# Helix and Loop Contacts in a Two-Helix Minibinder for PsbQ

The target is the photosystem II protein PsbQ from Synechococcus sp. RSCCF101.

Target sequence: MTRAAAALLIALTSAGCSLSPPGGVITQEERDELRTRLLRGFEQVRSYSYVMIHGAEPCPFALGVIKAAPTLLDDMEAARVQAQPLLDDPAEAPAVASRLKVLASWISEVRESRELAFEVMRDQCPDS

Starting binder sequence: MEELSEEEEFELAEKLQEEYQKILRKLIKFYRKNKGKPNPEQIEKLKELFEEMQKYKELIAKFLVPN

In silico complex, binder last:
């Protein structure tokens, strides 16, 4: 397959917004997009959690946490999946183990924040 | 005068993350025990940690998903 044919395929997949090349290896562009989504998603969930806990009107922000957390957790899981095979490489394994530990910490925080948001909705946000 | 290495900045950010989670867990525990009333001192501590952690958000994201 020539370079011209590869360029055409890339253009078609760009229109479809595909991020999943075969074999679980992602491109540099997909890696950059995942990093951006992680950064933005975590910032969003933390900011909502902060206002939910601190603010005079917690209900919109509790709902914000509940709605934003699943996408962020999916992106964190994608980062974990990308890192996991590198544990088999002795040269990379120590750094990758540290990365996975930090990911687990972030996942735990998001889940705890989400649980609190559900409690806030139940306790402080009556339907009436 | 040398800047902190990325490794040193990451270590600092990791310690802030650990402290943030510790205080968050205490706040959740207090909230559950006190009929949904959060502890104001714990809220203020989380605010301080949140603002400090914002300085390192891009570094941590780059660490979690490297180039």

The structures and binding outcomes described here were all computed by a structure prediction model; none was measured in an assay.

## Helix 1 and the C-terminal loop

The first variant carried glutamine in place of Tyr31 and isoleucine in place of Leu46: predicted, no change in binding. Tyr31, on the binder's helix 1, had lain against the target's Leu116 and Val120 and hydrogen-bonded to its Gln124. Gln31 touched only the target's Glu119. On helix 2, Ile46 settled against the target's Ile53, which Leu46 had only grazed. That small gain may have offset the lost tyrosine contacts, but the two changes were not separated. The template stayed as it was.

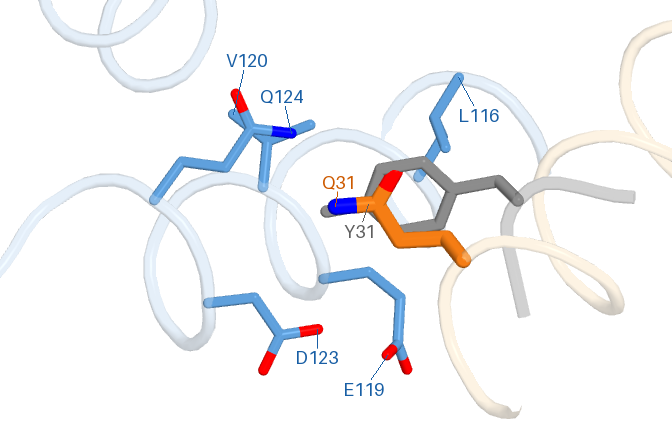
Glutamine in place of Tyr31, with the old side chain in gray, the new one in orange and the target's Leu116, Glu119, Val120, Asp123 and Gln124 in blue. These views use one predicted model apiece and draw its polar contacts as dashes; the description keeps to bonds found in a majority of the models.

With tyrosine in place of Met53 and tryptophan in place of Val65, the modelled association of binder and target seemed to deteriorate. Tyr53, on helix 2, kept its predecessor's contact with the target's Arg46 and added a hydrogen bond to Trp106. Val65 sits in the binder's C-terminal loop, where it had rested against the target's Arg31, Leu34 and Arg35, its backbone hydrogen-bonded to Arg35. Trp65 reached further, to Ala79 and Gln82, but that backbone bond was gone. The tryptophan may simply have been too large for its surroundings, though the paired change leaves this open. Neither change was kept.

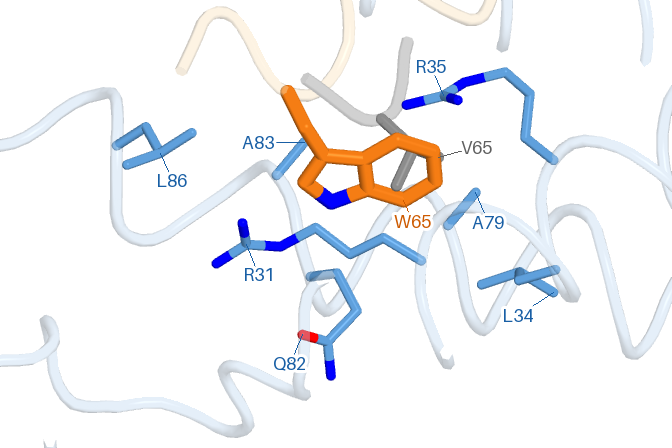
Tryptophan in place of Val65, with the old binder laid onto the new pose and the target's Arg31, Leu34, Arg35, Ala79, Gln82, Ala83 and Leu86 drawn.

With glutamine in place of Arg32, the binder matched the template in the prediction. Arg32, on helix 1, had formed salt bridges with the target's Glu115 and Glu119. Gln32 carries no charge and could form neither, yet it stayed against Glu119 and hydrogen-bonded to it. That polar contact may have been enough to stand in for the lost charge pairing. The template was not altered.

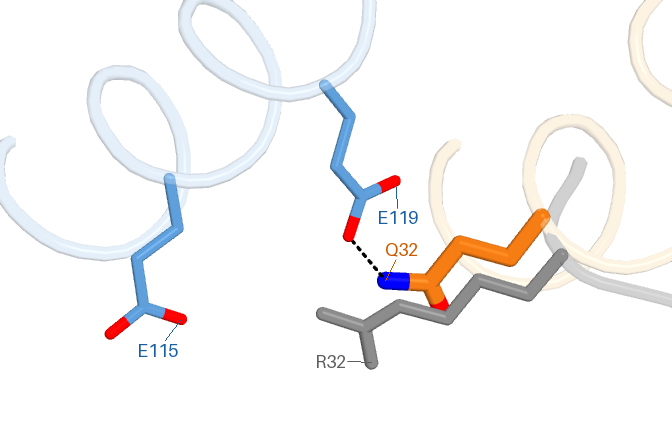
Glutamine in place of Arg32, beside the target's Glu115 and Glu119.

Following the change to leucine in place of Phe63 and phenylalanine in place of Val65, the binder was expected to bind the target less tightly. Phe63, at the end of helix 2, had lain against the target's Ser98 and Arg99, its backbone hydrogen-bonded to Arg99. Leu63 kept only the side-chain contact with Arg99. In the loop, Phe65 touched Arg31, Leu34, Arg35 and also Ala79, but lost the backbone bond to Arg35. The larger ring at position 65 may have fitted poorly, although either change could have contributed. The template remained in place.

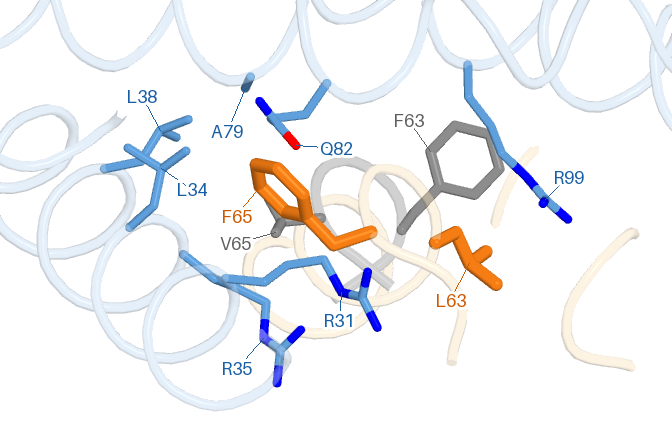
Leucine in place of Phe63 and phenylalanine in place of Val65, with the target's Arg31, Leu34, Arg35, Leu38, Ala79, Gln82 and Arg99 drawn.

## The end of helix 2 and the adjoining loop

Should glutamate in place of Lys62 be adopted, the prediction was that the target would be held more weakly. Lys62 lies near the end of helix 2 and made only slight contact with the target's Arg35; Glu62 did the same. Opposite charges at that spot might have been expected to help, so the contacts do not explain the result. Lys62 was retained.

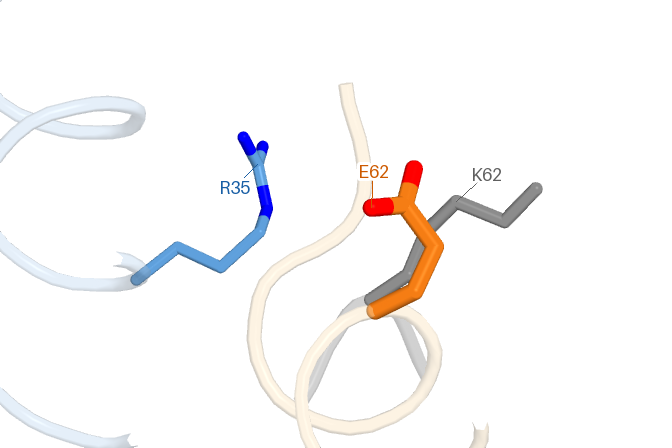
Glutamate in place of Lys62, near the target's Arg35.

Glutamate in place of Leu64: a worse binder, by prediction. Leu64, the next-to-last residue before the loop's Pro66, had been buried against the target's Val102, Leu103 and Trp106. Glu64 lost all three and merely brushed Arg31 and Arg99, while the whole binder shifted in its modelled pose. A charged side chain is probably costly to place against such a greasy patch. The leucine stayed in the template.

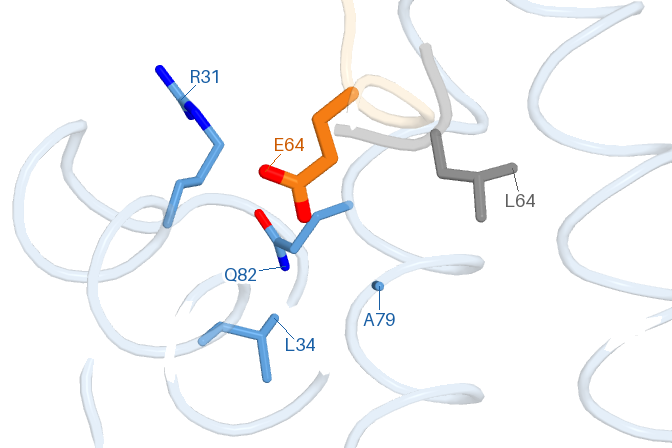
Glutamate in place of Leu64, with the old binder laid onto the new pose and the target's Arg31, Leu34, Ala79 and Gln82 drawn.

With phenylalanine in place of Val65, this time alone, the predicted association with the target seemed to deteriorate. Phe65 lay against the target's Arg35, Leu38 and Ala79, giving up Val65's contacts with Arg31 and Leu34 and its backbone hydrogen bond to Arg35. Further away, the binder's Gln17 and Gln21 lost hydrogen bonds to the target's Ser105. The extra bulk may have disturbed a site that accommodates valine. The template kept Val65.

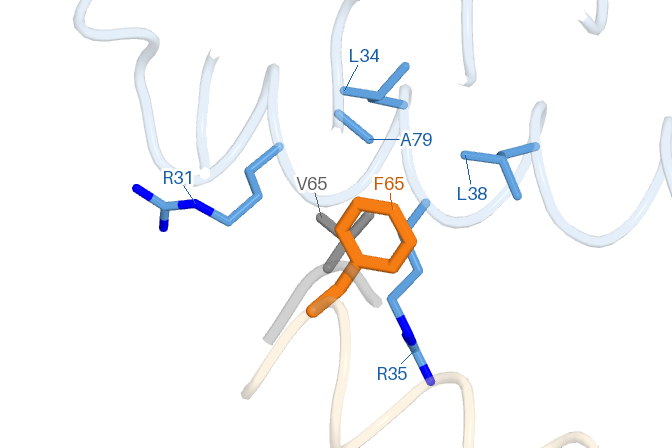
Phenylalanine in place of Val65, with the target's Arg31, Leu34, Arg35, Leu38 and Ala79 drawn.

With isoleucine in place of Tyr31 and leucine in place of Val65, the binder underperformed the template in the prediction. Ile31 still touched the target's Leu116 but lost Val120 and the hydrogen bond to Gln124. Leu65 rested against Leu34, Arg35 and Ala79, and its backbone bond to Arg35 survived. Loss of that bond therefore cannot be the whole difficulty with larger residues at position 65. Size may again have mattered, but here the change at Tyr31 could also have played a part. Both changes were set aside.

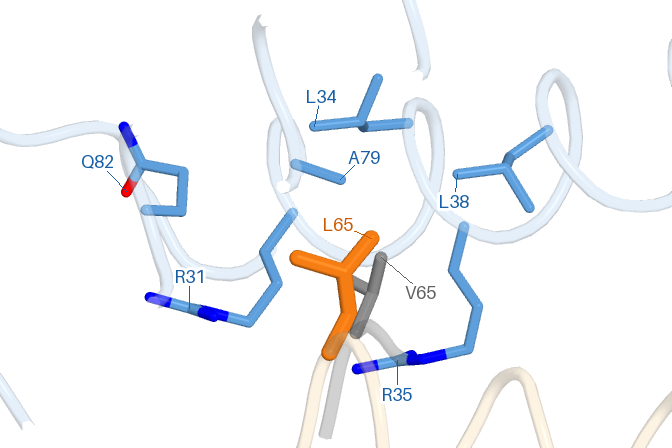
Leucine in place of Val65, with the target's Arg31, Leu34, Arg35, Leu38, Ala79 and Gln82 drawn.

## The middle and far turns of helix 2

Following the change to glutamine in place of Lys47, the binder was expected to bind the target as tightly as the template. Lys47, on helix 2, had lain along the target's Tyr50. Gln47 kept that contact and added a hydrogen bond to the same residue. Any benefit of the new bond was perhaps balanced by the loss of the lysine's charge. The change was not carried forward.

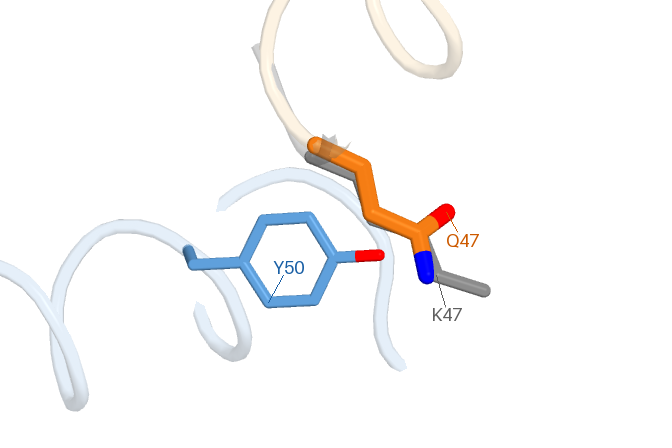
Glutamine in place of Lys47, beside the target's Tyr50.

Should threonine in place of Ile60 be adopted, the target was predicted to be held equally tightly. Ile60, further along helix 2, had rested against the target's Trp106, and Thr60 did so too. Threonine is smaller and partly polar, but this contact apparently tolerated the difference. The template went forward with its isoleucine.

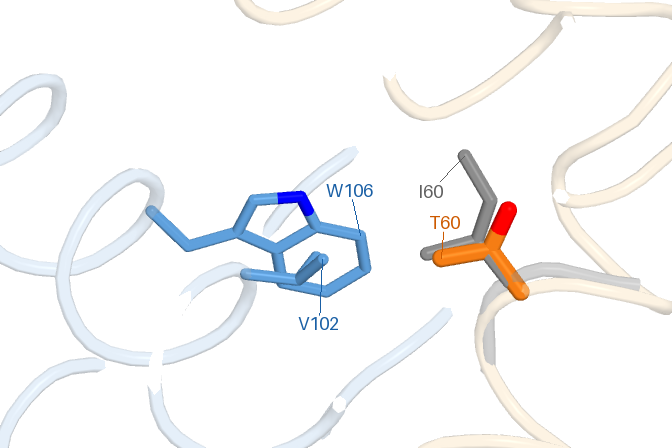
Threonine in place of Ile60, with the target's Val102 and Trp106 drawn.

Lysine in place of Glu58: no predicted change in binding. Glu58, on helix 2, had lain against the target's Leu39, and Lys58 made only a slight contact there. The charge was reversed, yet Leu39 has none of its own to favor either sign, which may be why so little changed. Small rearrangements elsewhere went both ways. The template still held Glu58.

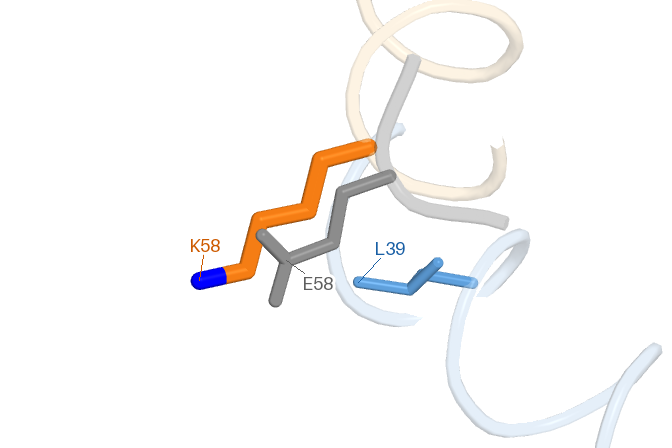
Lysine in place of Glu58, near the target's Leu39.

## Arg25, Leu64 and Glu14

With threonine in place of Ser5 and lysine in place of Arg25, the modelled association with the target seemed to hold. Residue 5 lies in the binder's N-terminal loop, away from the target in both versions. Arg25, on helix 1, had paired with the target's Glu112 in a salt bridge and hydrogen-bonded to Ser108. Lys25 remained against Glu112 without either bond. Its positive charge close to a glutamate may have preserved some of the attraction. Neither change entered the template.

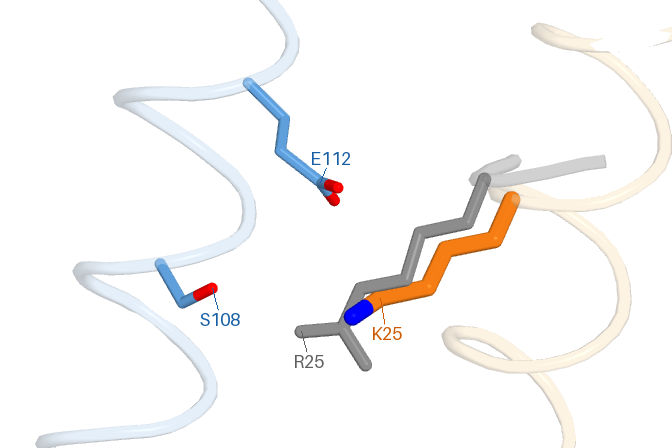
Lysine in place of Arg25, with the target's Ser108 and Glu112 drawn.

With arginine in place of Leu64, the binder fell far behind the template in the prediction. The leucine's contacts with the target's Val102, Leu103 and Trp106 all disappeared, and the pose shifted. Arg64 was left with fleeting contacts to the target's Met1 and Leu9. Like the glutamate tried here earlier, it put a charge where the target offers mostly nonpolar surface, the likely source of the trouble. Leu64 was kept.

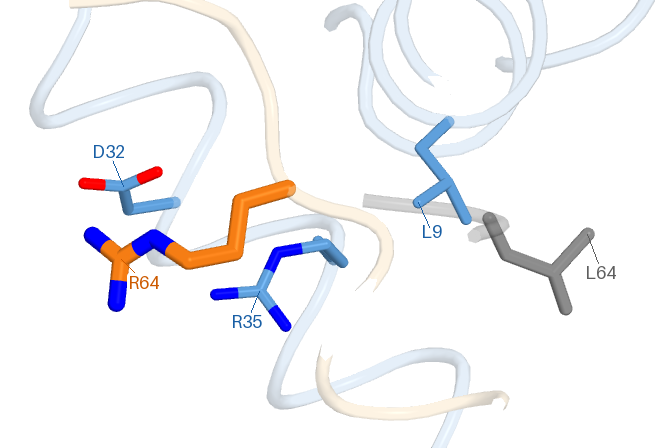
Arginine in place of Leu64, with the old binder laid onto the new pose and the target's Leu9, Asp32 and Arg35 drawn.

Following the change to aspartate in place of Glu14, the binder was expected to bind the target as tightly as the template. Glu14, on helix 1, had only a light contact with the target's Val102, and Asp14 had the same. The charge was unchanged and the side chain only slightly shorter, so a similar result is unsurprising. Some contacts made by Arg32 and Lys57 were lost without visible cost. The glutamate remained.

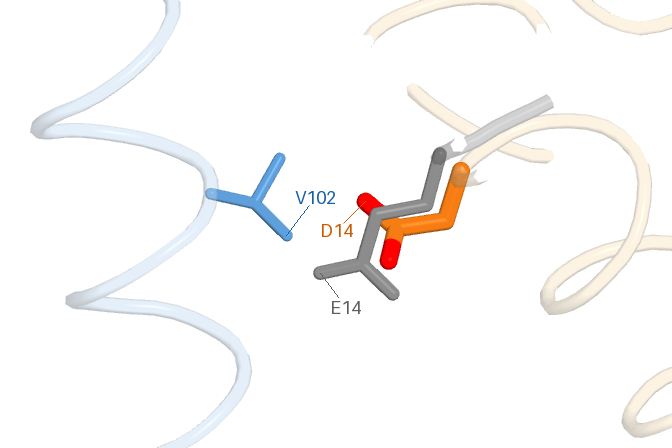
Aspartate in place of Glu14, near the target's Val102.

## Phe50 and the facing pair Leu24 and Ile43

Should tryptophan in place of Phe50 be adopted, the prediction was that the target would be held much more tightly. Phe50, on helix 2, had lain against the target's Arg46 and Ser47. Trp50 kept both contacts, extended to Tyr50 and formed a hydrogen bond to Glu43. Its larger aromatic surface, together with a polar group that phenylalanine lacks, probably suited this mixed patch. The change was adopted, and Trp50 became part of the template.

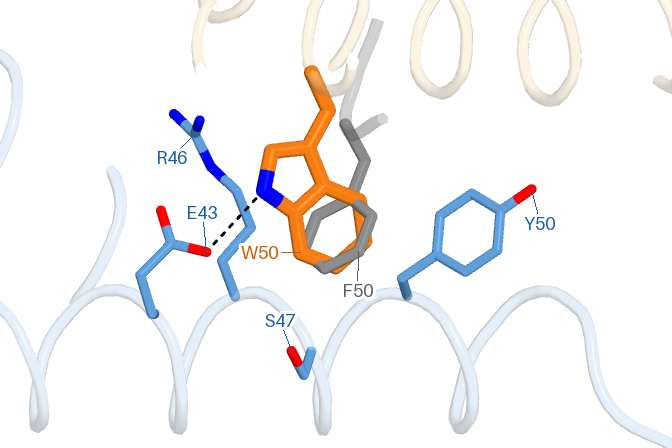
Tryptophan in place of Phe50, with the target's Glu43, Arg46, Ser47 and Tyr50 drawn.

Phenylalanine in place of Leu24 and leucine in place of Ile43, tried on the Trp50 template: a better binder, by prediction. Leu24, on helix 1, had touched the target's Glu109; Phe24 kept that contact and also reached Ser113. On helix 2, Leu43 lay against the target's Tyr50 and His54 just as Ile43 had. The wider reach of the phenylalanine may have helped, but the two changes were never tested apart. Both were carried forward.

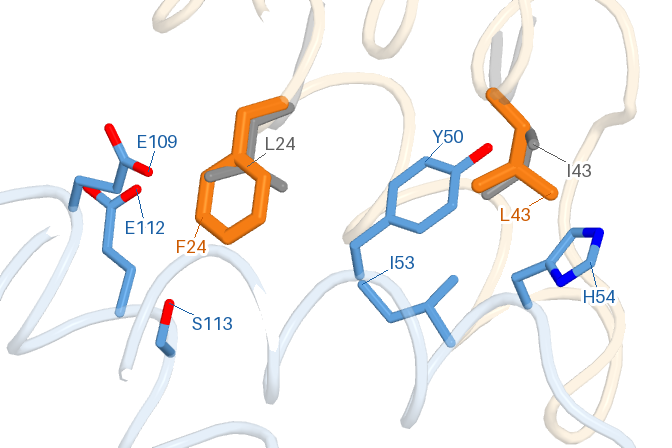
Phenylalanine in place of Leu24 and leucine in place of Ile43, with the target's Tyr50, Ile53, His54, Glu109, Glu112 and Ser113 drawn.

## Ile28, Pro66 and Gln21

With phenylalanine in place of Ile28 and tryptophan in place of Pro66, the predicted association with the target seemed to deteriorate. Ile28, on helix 1, had touched the target's Leu116; Phe28 added Ile53, Glu112 and Ser113. In the C-terminal loop, Pro66 had rested against Arg99. Trp66 kept that contact, added Leu86 and Val96, and gained backbone hydrogen bonds to Arg31 and Gln82. Meanwhile Phe63 lost its backbone bond to Arg99, and Phe24 lost Ser113. The bulkier residues may have displaced neighbors that were already well placed. The template was left alone.

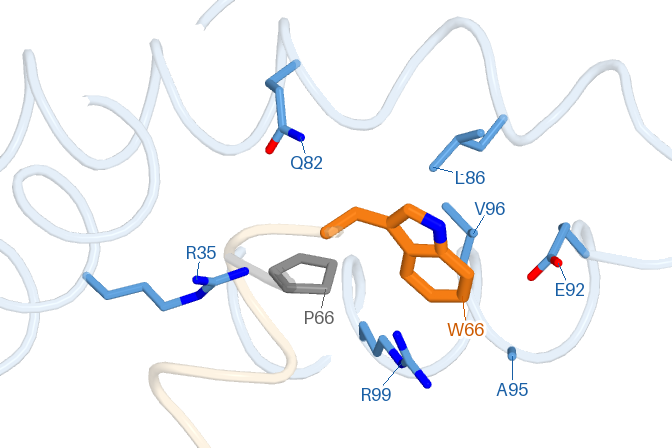
Tryptophan in place of Pro66, with the target's Arg35, Gln82, Leu86, Glu92, Ala95, Val96 and Arg99 drawn.

With leucine in place of Gln21, the binder matched the template in the prediction. Gln21, on helix 1, had by then only a loose contact with the target's Ser105 and Ser108. Leu21 lay more firmly against Ser105 and Glu109, while the neighboring Arg25 lost its hydrogen bond to Ser108. A nonpolar side chain probably gains little beside such polar residues. Gln21 was retained.

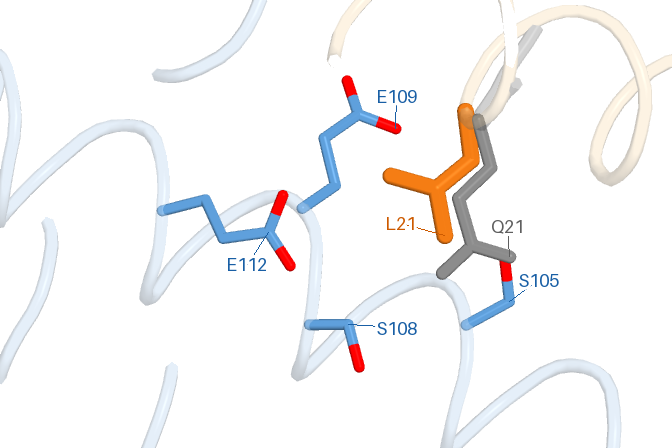
Leucine in place of Gln21, with the target's Ser105, Ser108, Glu109 and Glu112 drawn.

The best design overall was therefore the template carrying Phe24, Leu43 and Trp50, predicted to bind far better than the starting binder.

Final binder sequence: MEELSEEEEFELAEKLQEEYQKIFRKLIKFYRKNKGKPNPEQLEKLKELWEEMQKYKELIAKFLVPN

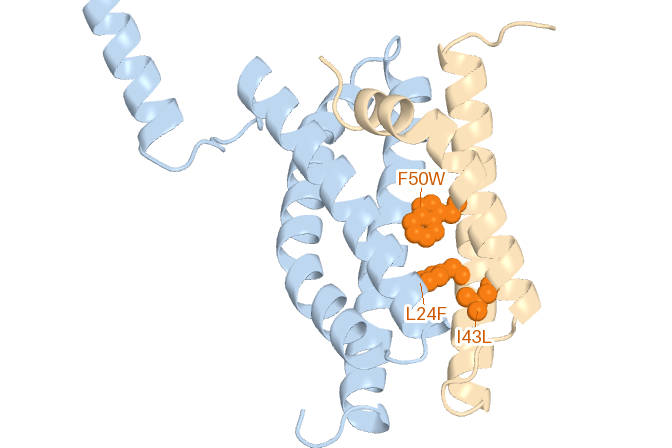
The whole final complex, with the target in pale blue, the binder in pale orange and the side chains that differ from the start, Phe24, Leu43 and Trp50, as orange spheres.

## What PsbQ wants from a binder

The predictions favor an aromatic residue at binder position 50, and tryptophan well above phenylalanine. There it meets the target's Arg46, Ser47 and Tyr50 and can hydrogen-bond to Glu43. This is the clearest gain, because the change was made alone. Phenylalanine at 24 and leucine at 43 are favored as a pair; how much each contributes is unknown.

Position 64 calls for a nonpolar side chain such as leucine, facing the target's Val102, Leu103 and Trp106. Charge of either sign is best avoided there. Position 65 favors valine. Phenylalanine was predicted to be worse on its own, and tryptophan and leucine were worse in company with other changes, so greater bulk looks risky. Tryptophan at 66 together with phenylalanine at 28 was also unfavorable, although more contacts appeared. Counting contacts is thus a poor guide if established ones are disturbed. Glutamate at 62 is better avoided too, for reasons the contacts do not reveal.

Other positions look more forgiving. Single changes at 14, 21, 32, 47, 58 and 60 made little predicted difference, as did lysine at 25 and glutamine at 31, each tested alongside a second change. Not every visible salt bridge or hydrogen bond, then, appears to be essential. For this target, the predictions favor a well-fitted nonpolar residue at 64, a compact one at 65 and a tryptophan at 50 ahead of adding polar contacts at the edges.